# An antibody Fv against a bacterial nucleotidyl transferase domain

The target is a bacterial protein containing a polymerase nucleotidyl transferase domain, and the sequence used may be just one domain of it. The site is a mostly helical surface near its N-terminus, together with residues from both ends of the chain.

Target sequence: MDWLTSEEIKAIGDFKKGVSHGLGENLKRLRLFGSKARGDYERESDLDVLVLVSERSYKIDRQITDVSADVMCEYLVRVSPFILTEEQYNMLKSLERRIIRDIEEEGVDL

Starting antibody Fv: VH: QVQLQQSGAELVKPGASVKISCKASGYTFTGYFMNWVKQRPGKGLEWIGQIHPKNGETNYNGKFKGKATLTADKSSSTAYMQFSSLTSEDSAVYFCARDKTKYYGMFGYWGQGTTLTVSS VL: DIQMTQTTSSLSASLGDRVSISCRASQDILYDLNWYQQKPDGTVKLLIHYALVLDSGVPSRFSGSGFGTDYSLTITNLEQEDIATYFCQQDHGSPLTFGAGTKLEIK

The predicted pose of the binder on its target:
């Protein structure tokens, strides 16, 4: 994570803590991916974060997006959660979708 | 500025109970967990538990369940830790510490410590 | 419980030196590590959080590094005020746990 700004690292840390607190054991994995994980980003790029969960609901999605909004208000850093259940993740992986390859090959576990 | 002011040193006998206070100022008391930490020379630091003053929610280190009781008084902005059945193993310095943010165990602000001596 | 190990219990160095203090976790804690300074008078201060982030007001000669199970606190250009005991602490899992501390002495 040496290419990230101090504010981006703070934002990632606060996002992780907020989502971990809200979801408890429902949270299975957090993984940074996309241009910020590769180090080849444009200025003002979002932090794309896989949020892997055991269950999804409107309430769970709202909990996650509320944390990303709090982080934006605090640090002016956009965290874009990509929320999947384990079942959805495995389905996309079995279909060899490009997004899953990007996450697995270039991502950084948080 | 955030300040945590702890009660003074205690000298007590084995088997007694003691209640240590931590008075908070400079922030919204009900907005953050208050943590308690034990320090013995050579044993390092041990997290005892935390309390959220808004609703009284507590989380304890299993090692201190049944030994320590955490409470908070919103009207006085004061957190309390009470020990019962004291032994010499409880002799230590005890700190209150507030989380830096509302979400996790990163202790951004510390009280000055309270020395507890349990001696016959 | 996640055990935190600081193998060096005390460390002696000269003013102006660079020192590193190591901390090892019993499992991957994914950067969920904080560093604290305890001065000889007993006062405790947060230095580093999320393994890498300097807390507000902490001098830039302090830095954190590491990942996985292995983390370090580095102090450059040692000053007299850096005489203290340094503790790592994980906030990855409950209970929260600390290393045993590394006492830094100048001379």
């Amino acid at each position: 994570m040496d290419w990230l700004t101090s504010e981006e690292i703070k934002a990632i840390g606060d996002f992780k803590k907020g989502v971990s607190h809200g979801l408890g054991e429902n949270l299975k994995r957090l993984r940074l991916f996309g241009s910020k994980a590769r180090g080849d980003y444009e200025r003002e790029s979002d932090l794309d974060v896989l949020v892997l969960v055991s269950e999804r609901s409107y309430k769970i999605d709202r909990q996650i997006t509320d944390v990303s909004a709090d982080v934006m208000c605090e640090y002016l850093v956009r965290v874009s959660p990509f929320i999947l259940t384990e079942e959805q993740y495995n389905m996309l992986k079995s279909l060899e979708r490009r997004i899953i390859r990007d996450i697995e090959e270039e991502g950084v576990d948080l | 500025q955030v300040q945590l002011q702890q009660s003074g040193a205690e000298l007590v006998k084995p088997g007694a109970s003691v209640k240590i206070s931590c008075k908070a100022s400079g922030y919204t008391f009900t907005g953050y967990f208050m943590n308690w930490v034990k320090q013995r020379p050579g044993k390092g630091l041990e997290w005892i538990g935390q309390i959220h003053p808004k609703n009284g929610e507590t989380n304890y280190n299993g090692k201190f369940k049944g030994k320590a009781t955490l409470t908070a008084d919103k009207s006085s902005s004061t957190a309390y830790m009470q020990f019962s059945s004291l032994t010499s193993e409880d002799s230590a310095v005890y700190f209150c510490a507030r989380d830096k943010t509302k979400y996790y165990g990163m202790f951004g602000y510390w009280g000055q410590g309270t020395t507890l001596t349990v001696s016959s | 419980d996640i055990q935190m190990t600081q193998t060096t219990s005390s460390l002696s160095a000269s003013l102006g030196d660079r020192v590193s203090i190591s901390c090892r976790a019993s499992q991957d804690i994914l950067y969920d590590l904080n560093w604290y300074q305890q001065k000889p008078d007993g006062t405790v201060k947060l230095l580093i959080h999320y393994a890498l982030v300097l807390d507000s007001g902490v001098p830039s000669r302090f830095s954190g590094s590491g990942f996985g199970t292995d983390y370090s606190l580095t102090i450059t250009n040692l000053e007299q005020e850096d005489i203290a005991t340094y503790f790592c602490q994980q906030d990855h899992g409950s209970p929260l746990t600390f290393g045993a501390g590394t006492k830094l002495e100048i001379k």

Numbering runs sequentially along each chain. Antibody residues are marked VH or VL, and unmarked residues belong to the target. Every structure and outcome here is a computed prediction, not a laboratory measurement.

Each candidate is compared with the parent sequence, meaning the best design so far. At the start, VL Tyr50 lies against Ile9, Ile12, Gly13 and Lys16, while VH Tyr103 covers Lys17, Gly18 and His21. Salt bridges join VH Lys102 to Asp70, VL Asp32 to Lys16, and VL Asp91 to Lys17.

## The heavy-chain loops

What does VH N55D do in CDR-H2?

Predicted binding is much weaker, and the change is dropped. VH Asn55 has no steady contact with the target, yet with aspartate the antibody cannot be placed reliably. The change adds a negative charge without much altering size, but the contacts do not explain the result.

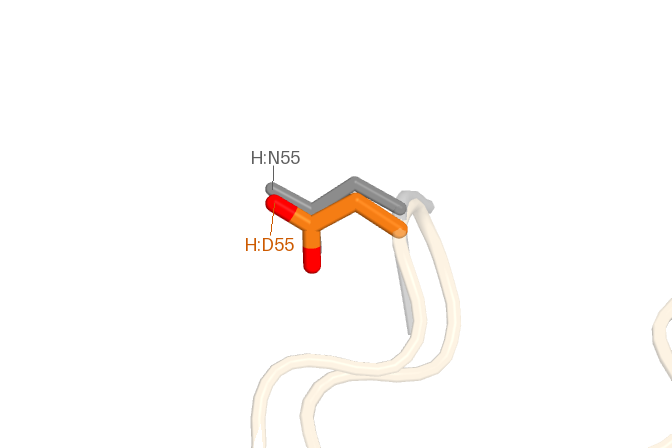
VH N55D, with no target residue near enough to draw; close-ups show the old side chain in gray, the new one in orange and target residues in blue. Throughout, dashed lines are the polar contacts of just the one model drawn; the text goes by what most predictions agree on, which may be fewer bonds.

How does VH Y103M fare in CDR-H3?

This candidate is predicted to bind much more weakly and is set aside. VH Tyr103 rests over Lys17, Gly18 and His21, whereas the methionine version has no dependable binding position. Glycine leaves a shallow patch on a helix, which a flat ring probably covers better than a flexible chain.

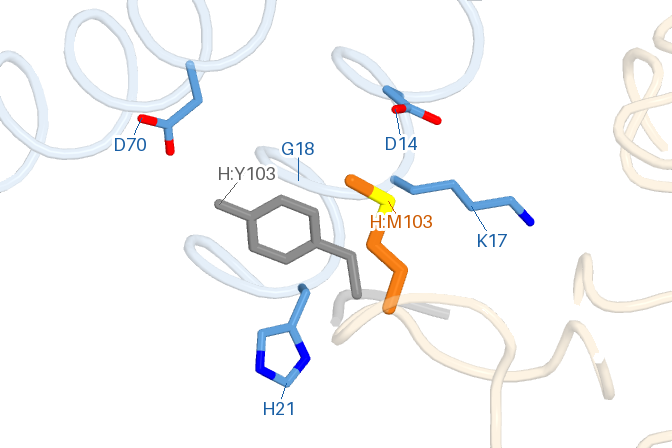
VH Y103M near target Asp14, Lys17, Gly18, His21 and Asp70.

## Rings and charges across the two chains

What happens when VL L30A and VL Y50D come together?

Predicted binding becomes much weaker, so neither is kept. In the parent sequence, VL Leu30 in CDR-L1 touches Leu110 and hydrogen bonds to Lys16 through its backbone. VL Tyr50 in CDR-L2 spans the helix from Ile9 to Lys16. The candidate's placement is uncertain. Both changes remove nonpolar surface, and aspartate is costly to bury beside isoleucines, but their effects cannot be separated.

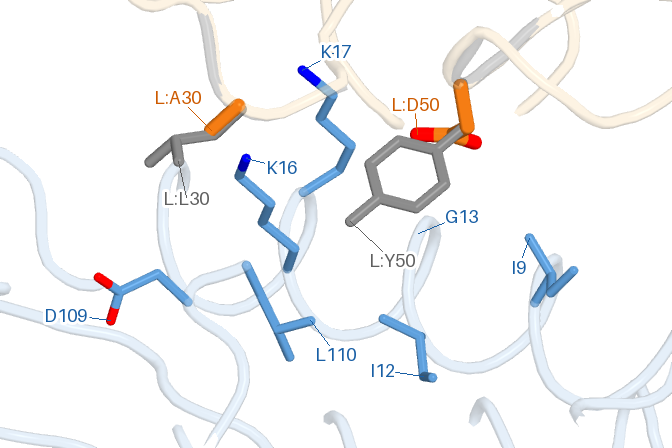
VL Y50D and L30A, laid onto the parent's pose, near target Ile9, Ile12, Gly13, Lys16 and Leu110.

What about VH Y103I with VL L30F?

The pair gives weaker predicted binding and is not retained. No reliable arrangement replaces the old contacts of VH Tyr103 around Gly18 and VL Leu30 at Leu110. Branched isoleucine may be a poor substitute for a flat ring, which would agree with the methionine result, although the phenylalanine could also contribute.

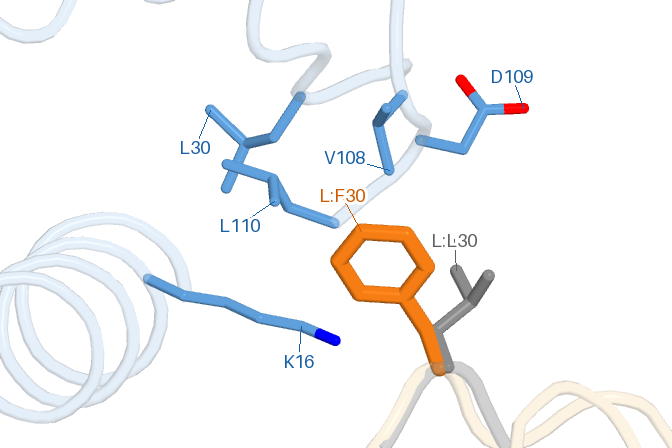
VL L30F, laid onto the parent's pose, near target Lys16, Val108, Asp109 and Leu110.

How does CDR-H3 respond to VH K102W?

Binding is predicted to be much weaker, and the lysine stays. VH Lys102 forms a salt bridge with Asp70, while the tryptophan version finds no convincing fit. A bulky, neutral ring cannot offer that carboxylate a countercharge, and it may also crowd the site.

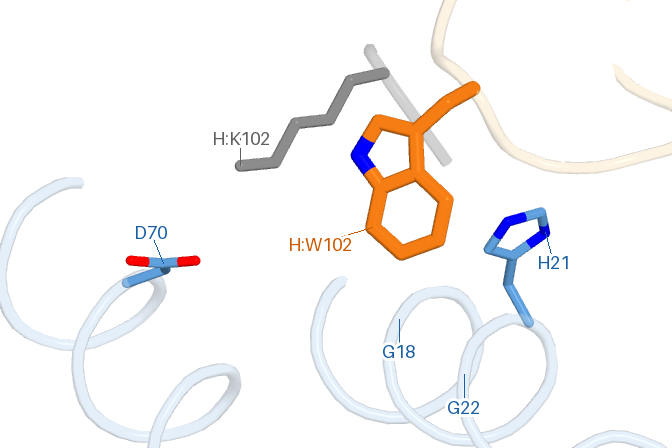
VH K102W near target Gly18, His21, Gly22 and Asp70.

What comes of pairing VH F33Y with VH T101I?

Weaker binding is predicted, leaving the parent sequence in place. VH Phe33 in CDR-H1 only grazes His21, and VH Thr101 in CDR-H3 only grazes Asp14. Adding a hydroxyl to one and removing it from the other leaves the complex poorly defined. Such faint contacts do not account for the outcome.

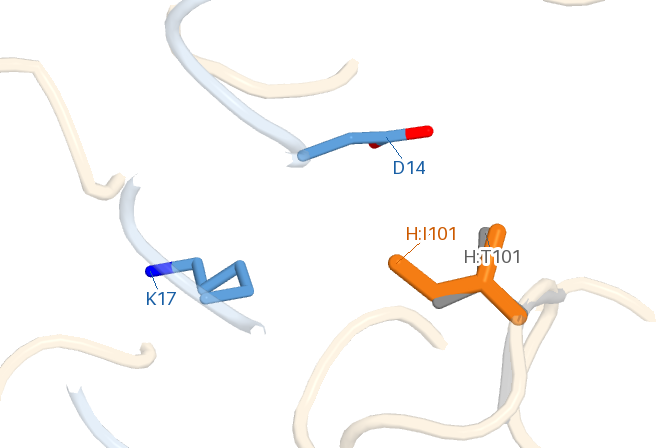
VH T101I near target Asp14 and Lys17.

What is the effect of VH K102Y together with VL D32E?

Predicted binding is again much weaker, and both are discarded. The original residues form salt bridges with Asp70 and Lys16 respectively, and the candidate has no trustworthy placement. Tyrosine removes the positive charge, as tryptophan does. Glutamate keeps the negative charge in CDR-L1 but extends its reach, and its own effect is unknown.

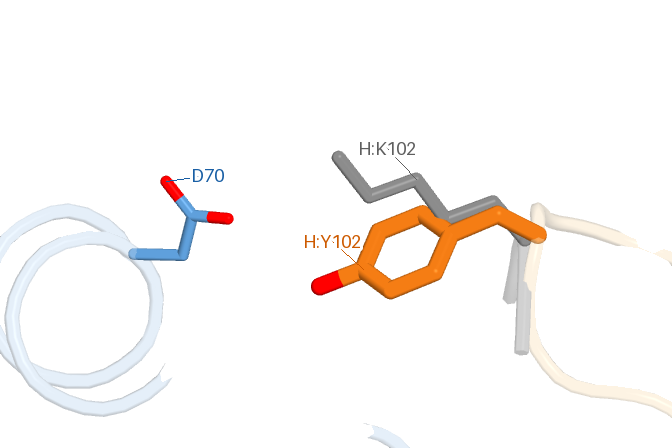
VH K102Y beside target Asp70.

And VL D32V on its own?

The prediction is for much weaker binding, so the aspartate remains. Valine cannot form the salt bridge that VL Asp32 makes with Lys16, and the antibody no longer settles into a clear position. With Lys17 also nearby, this spot appears to need a negative charge.

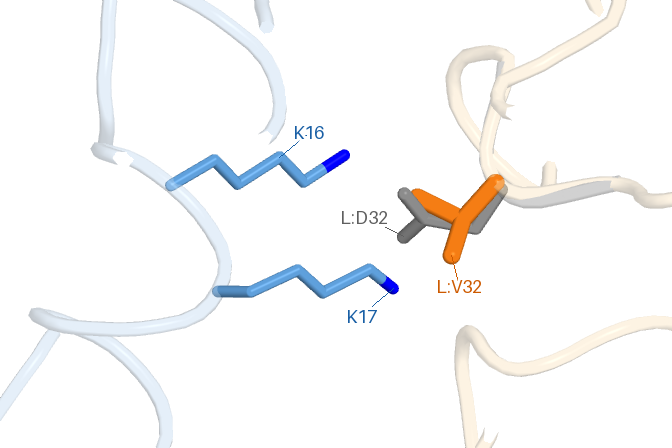
VL D32V, laid onto the parent's pose, near target Lys16 and Lys17.

## The rim of the site and CDR-L2

How does VH T101H combine with VL L30F?

Predicted binding is about the same, and the parent sequence stands. VH His101 makes no steady contact, where threonine brushed Asp14. VL Phe30 reaches beyond Leu110 to Met1, Leu4, Ile12 and Val108, but the backbone bond to Lys16 is gone.

As the antibody shifts, VL Tyr31 gains contact with Ile9, while VL Tyr50 leaves Ile12 and VL Val53 leaves Ile9. Gains and losses seem to cancel. Since phenylalanine can be accommodated here, VH Y103I looks the likelier cause of the earlier pair's decline.

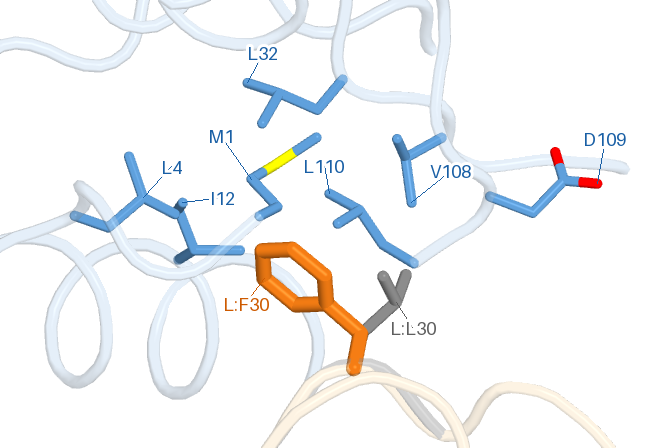
VL L30F, with the old binder laid onto the new pose, near target Met1, Leu4, Ile12, Val108 and Leu110.

What follows from VH F33W plus VL L52R?

Predicted binding is stronger, and this candidate becomes the parent sequence. VH Trp33 rests against His21, which the smaller phenylalanine hardly reached. VL Arg52 in CDR-L2 lies along Ile9, whereas leucine only skimmed Met1. Arginine's long stem can make nonpolar contact while its charged tip stays wet.

The antibody also shifts. VH Tyr103 gains contact with Asp14, and the backbone of VH Tyr104 hydrogen bonds to Lys17, though VL Leu30 loses its bond to Lys16 and VL Tyr50 leaves Ile12. Longer reach at the edges may help, but neither change can be credited alone.

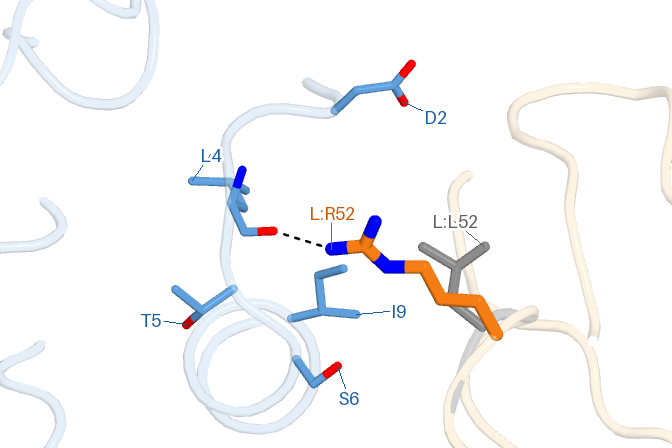
VL L52R, with the old binder laid onto the new pose, near target Asp2, Leu4, Thr5, Ser6 and Ile9.

Where do VL Y50N and VL R52W lead?

They lead to much weaker predicted binding and are not carried forward. VL Tyr50 now covers Ile9, Lys10, Gly13 and Lys17 and hydrogen bonds to Asp14, with VL Arg52 alongside at Ile9. The candidate cannot be positioned with confidence. Asparagine can hydrogen bond but lacks the ring's breadth and reach, a plausible cause, though tryptophan may add to the trouble.

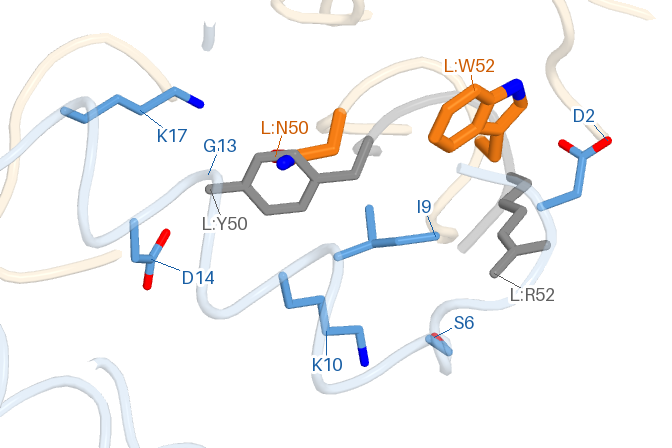
VL Y50N and R52W near target Ser6, Ile9, Lys10, Gly13, Asp14 and Lys17.

What do VH Y104H and VL Y31R do together?

Predicted binding is essentially unchanged, and neither is adopted. VH His104 in CDR-H3 hardly meets Lys17, losing the backbone bond that tyrosine made. VL Tyr31 touches Ile9 and bonds to the backbone of Met1, whereas VL Arg31 leans on Met1 and bonds to the backbone of Asp109.

The accompanying shift restores the VL Leu30 bond to Lys16 and brings VH Tyr103 against His21. It also separates VH Trp33 from His21 and VH Lys102 from Asp70. Other contacts can apparently offset even that salt bridge.

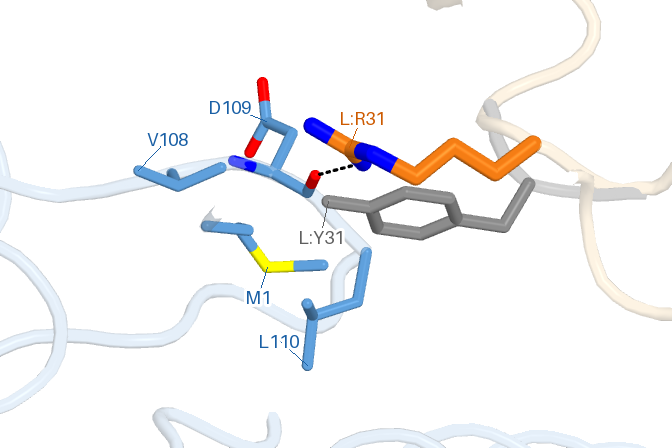
VL Y31R, with the old binder laid onto the new pose, near target Met1, Val108, Asp109 and Leu110.

## The light chain along the helix

How do VL Y50R and VL D91Q compare with the parent sequence?

Much weaker binding is predicted, and the parent sequence holds. The changes remove the ring spanning the helix and the salt bridge from VL Asp91 in CDR-L3 to Lys17, and no credible fit emerges. Together they make the binder more positive opposite several lysines, so repulsion may compound the lost ring.

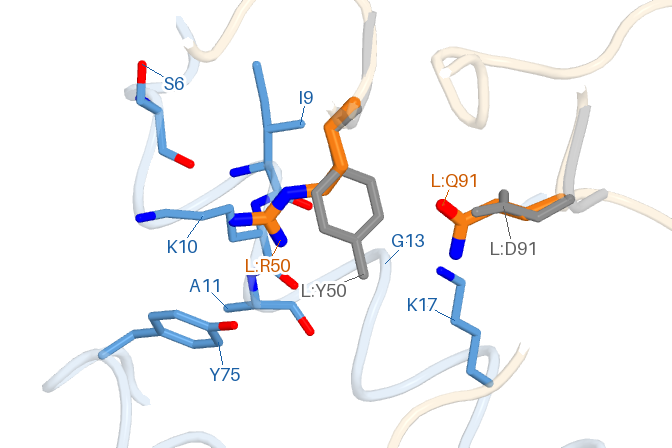
VL Y50R and D91Q, laid onto the parent's pose, near target Ile9, Lys10, Gly13 and Lys17.

What happens in CDR-L3 with VL D91G and VL H92E?

Predicted binding is much stronger, and both changes enter the parent sequence. VL Gly91 gives up the salt bridge to Lys17 and only brushes it. VL Glu92 forms a salt bridge with Lys16, where histidine made a hydrogen bond, and VL Asp32 switches from Lys16 to Lys17. Across the interface, VH Glu57 gains a hydrogen bond to His21, and VH Tyr103 gains one to Asp70.

Each lysine thus still has an acidic partner, perhaps in a better geometry, with glycine making room. The gain belongs to the pair, and it shows that VL position 91 need not supply the acid itself.

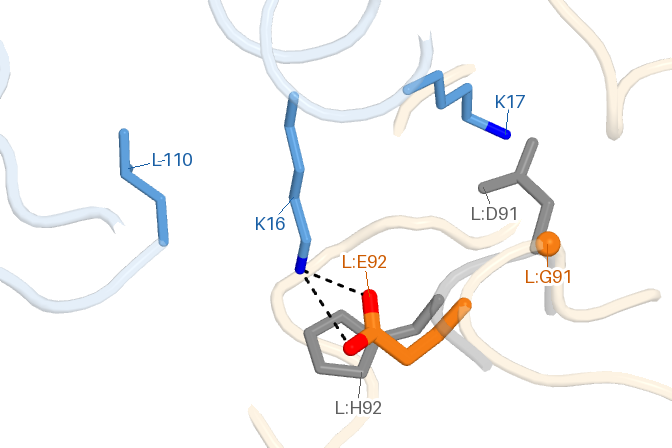
VL H92E and D91G near target Lys16, Lys17 and Leu110.

What does VL Y31F do in CDR-L1?

It makes predicted binding stronger and is carried forward. VL Tyr31 touches Met1 and Ile9, and phenylalanine keeps those contacts while extending to Ile12 and Gly13. The framework residue VL Phe67 also comes against Met1. Without a hydroxyl that needs water or a bonding partner, the ring probably sits more comfortably in this nonpolar patch.

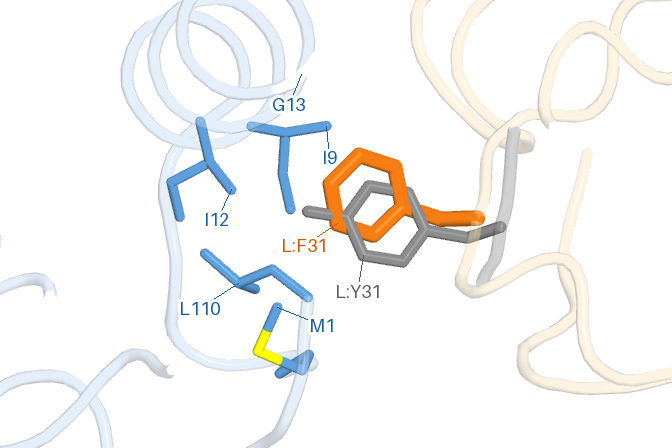
VL Y31F near target Met1, Ile9, Ile12, Gly13 and Leu110.

What results from VL Y50R with VL G91R?

Predicted binding is much weaker, and both changes are rejected. The antibody adopts a different pose, without the VL Tyr50 contacts around Gly13 and Asp14 or the backbone bond that VL Gly91 now makes to Lys17. VL Arg50 instead touches Lys16 and Leu110 and bonds to Ser20, while VL Arg91 bonds to the backbone of Leu110. Both arginines sit near the positive charge of Lys16, which likely offsets their new contacts.

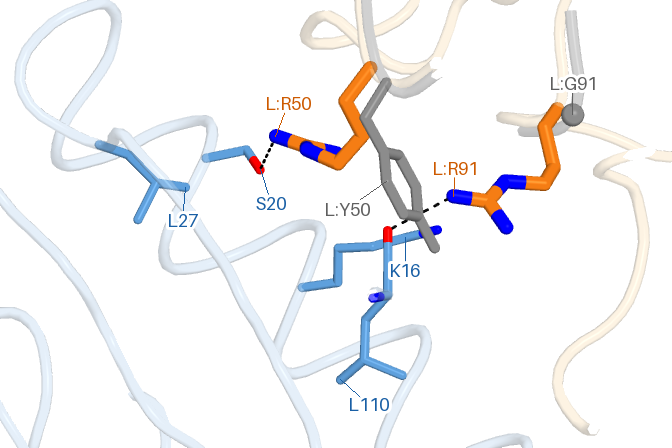
VL Y50R and G91R, with the old binder laid onto the new pose, near target Lys16, Ser20 and Leu110.

## What this target wants from a binder

The best design carries VH F33W and VL Y31F, L52R, D91G and H92E. Its interface is modelled with confidence, and its predicted binding is much stronger than that of the starting antibody.

Final sequence: VH: QVQLQQSGAELVKPGASVKISCKASGYTFTGYWMNWVKQRPGKGLEWIGQIHPKNGETNYNGKFKGKATLTADKSSSTAYMQFSSLTSEDSAVYFCARDKTKYYGMFGYWGQGTTLTVSS VL: DIQMTQTTSSLSASLGDRVSISCRASQDILFDLNWYQQKPDGTVKLLIHYARVLDSGVPSRFSGSGFGTDYSLTITNLEQEDIATYFCQQGEGSPLTFGAGTKLEIK

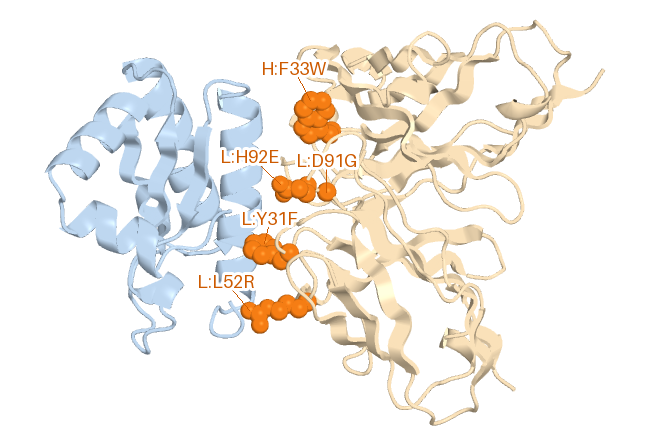
The final complex, with the target in pale blue, the binder in pale orange and side chains that differ from the start as orange spheres.

The predictions favor flat rings over the helix's glycines: VL Tyr50 at Gly13 and VH Tyr103 at Gly18, with hydrogen bonds to Asp14 and Asp70 respectively. Every candidate replacing either ring has weaker predicted binding, though only VH Y103M isolates the effect. The nonpolar patch of Met1, Ile9 and Ile12 favors phenylalanine over tyrosine at VL position 31.

They also favor matched charges: VL Glu92 for Lys16, VL Asp32 for Lys17 beside a small VL Gly91, and VH Lys102 for Asp70. At the edges, the favored pairing is VH Trp33 against His21 with VL Arg52, which ends up bonded to the backbone of Leu4.

The predictions argue against added positive charge near Lys16 and Lys17, valine at VL position 32, aromatic rings at VH position 102 and, for reasons the contacts leave open, aspartate at VH position 55.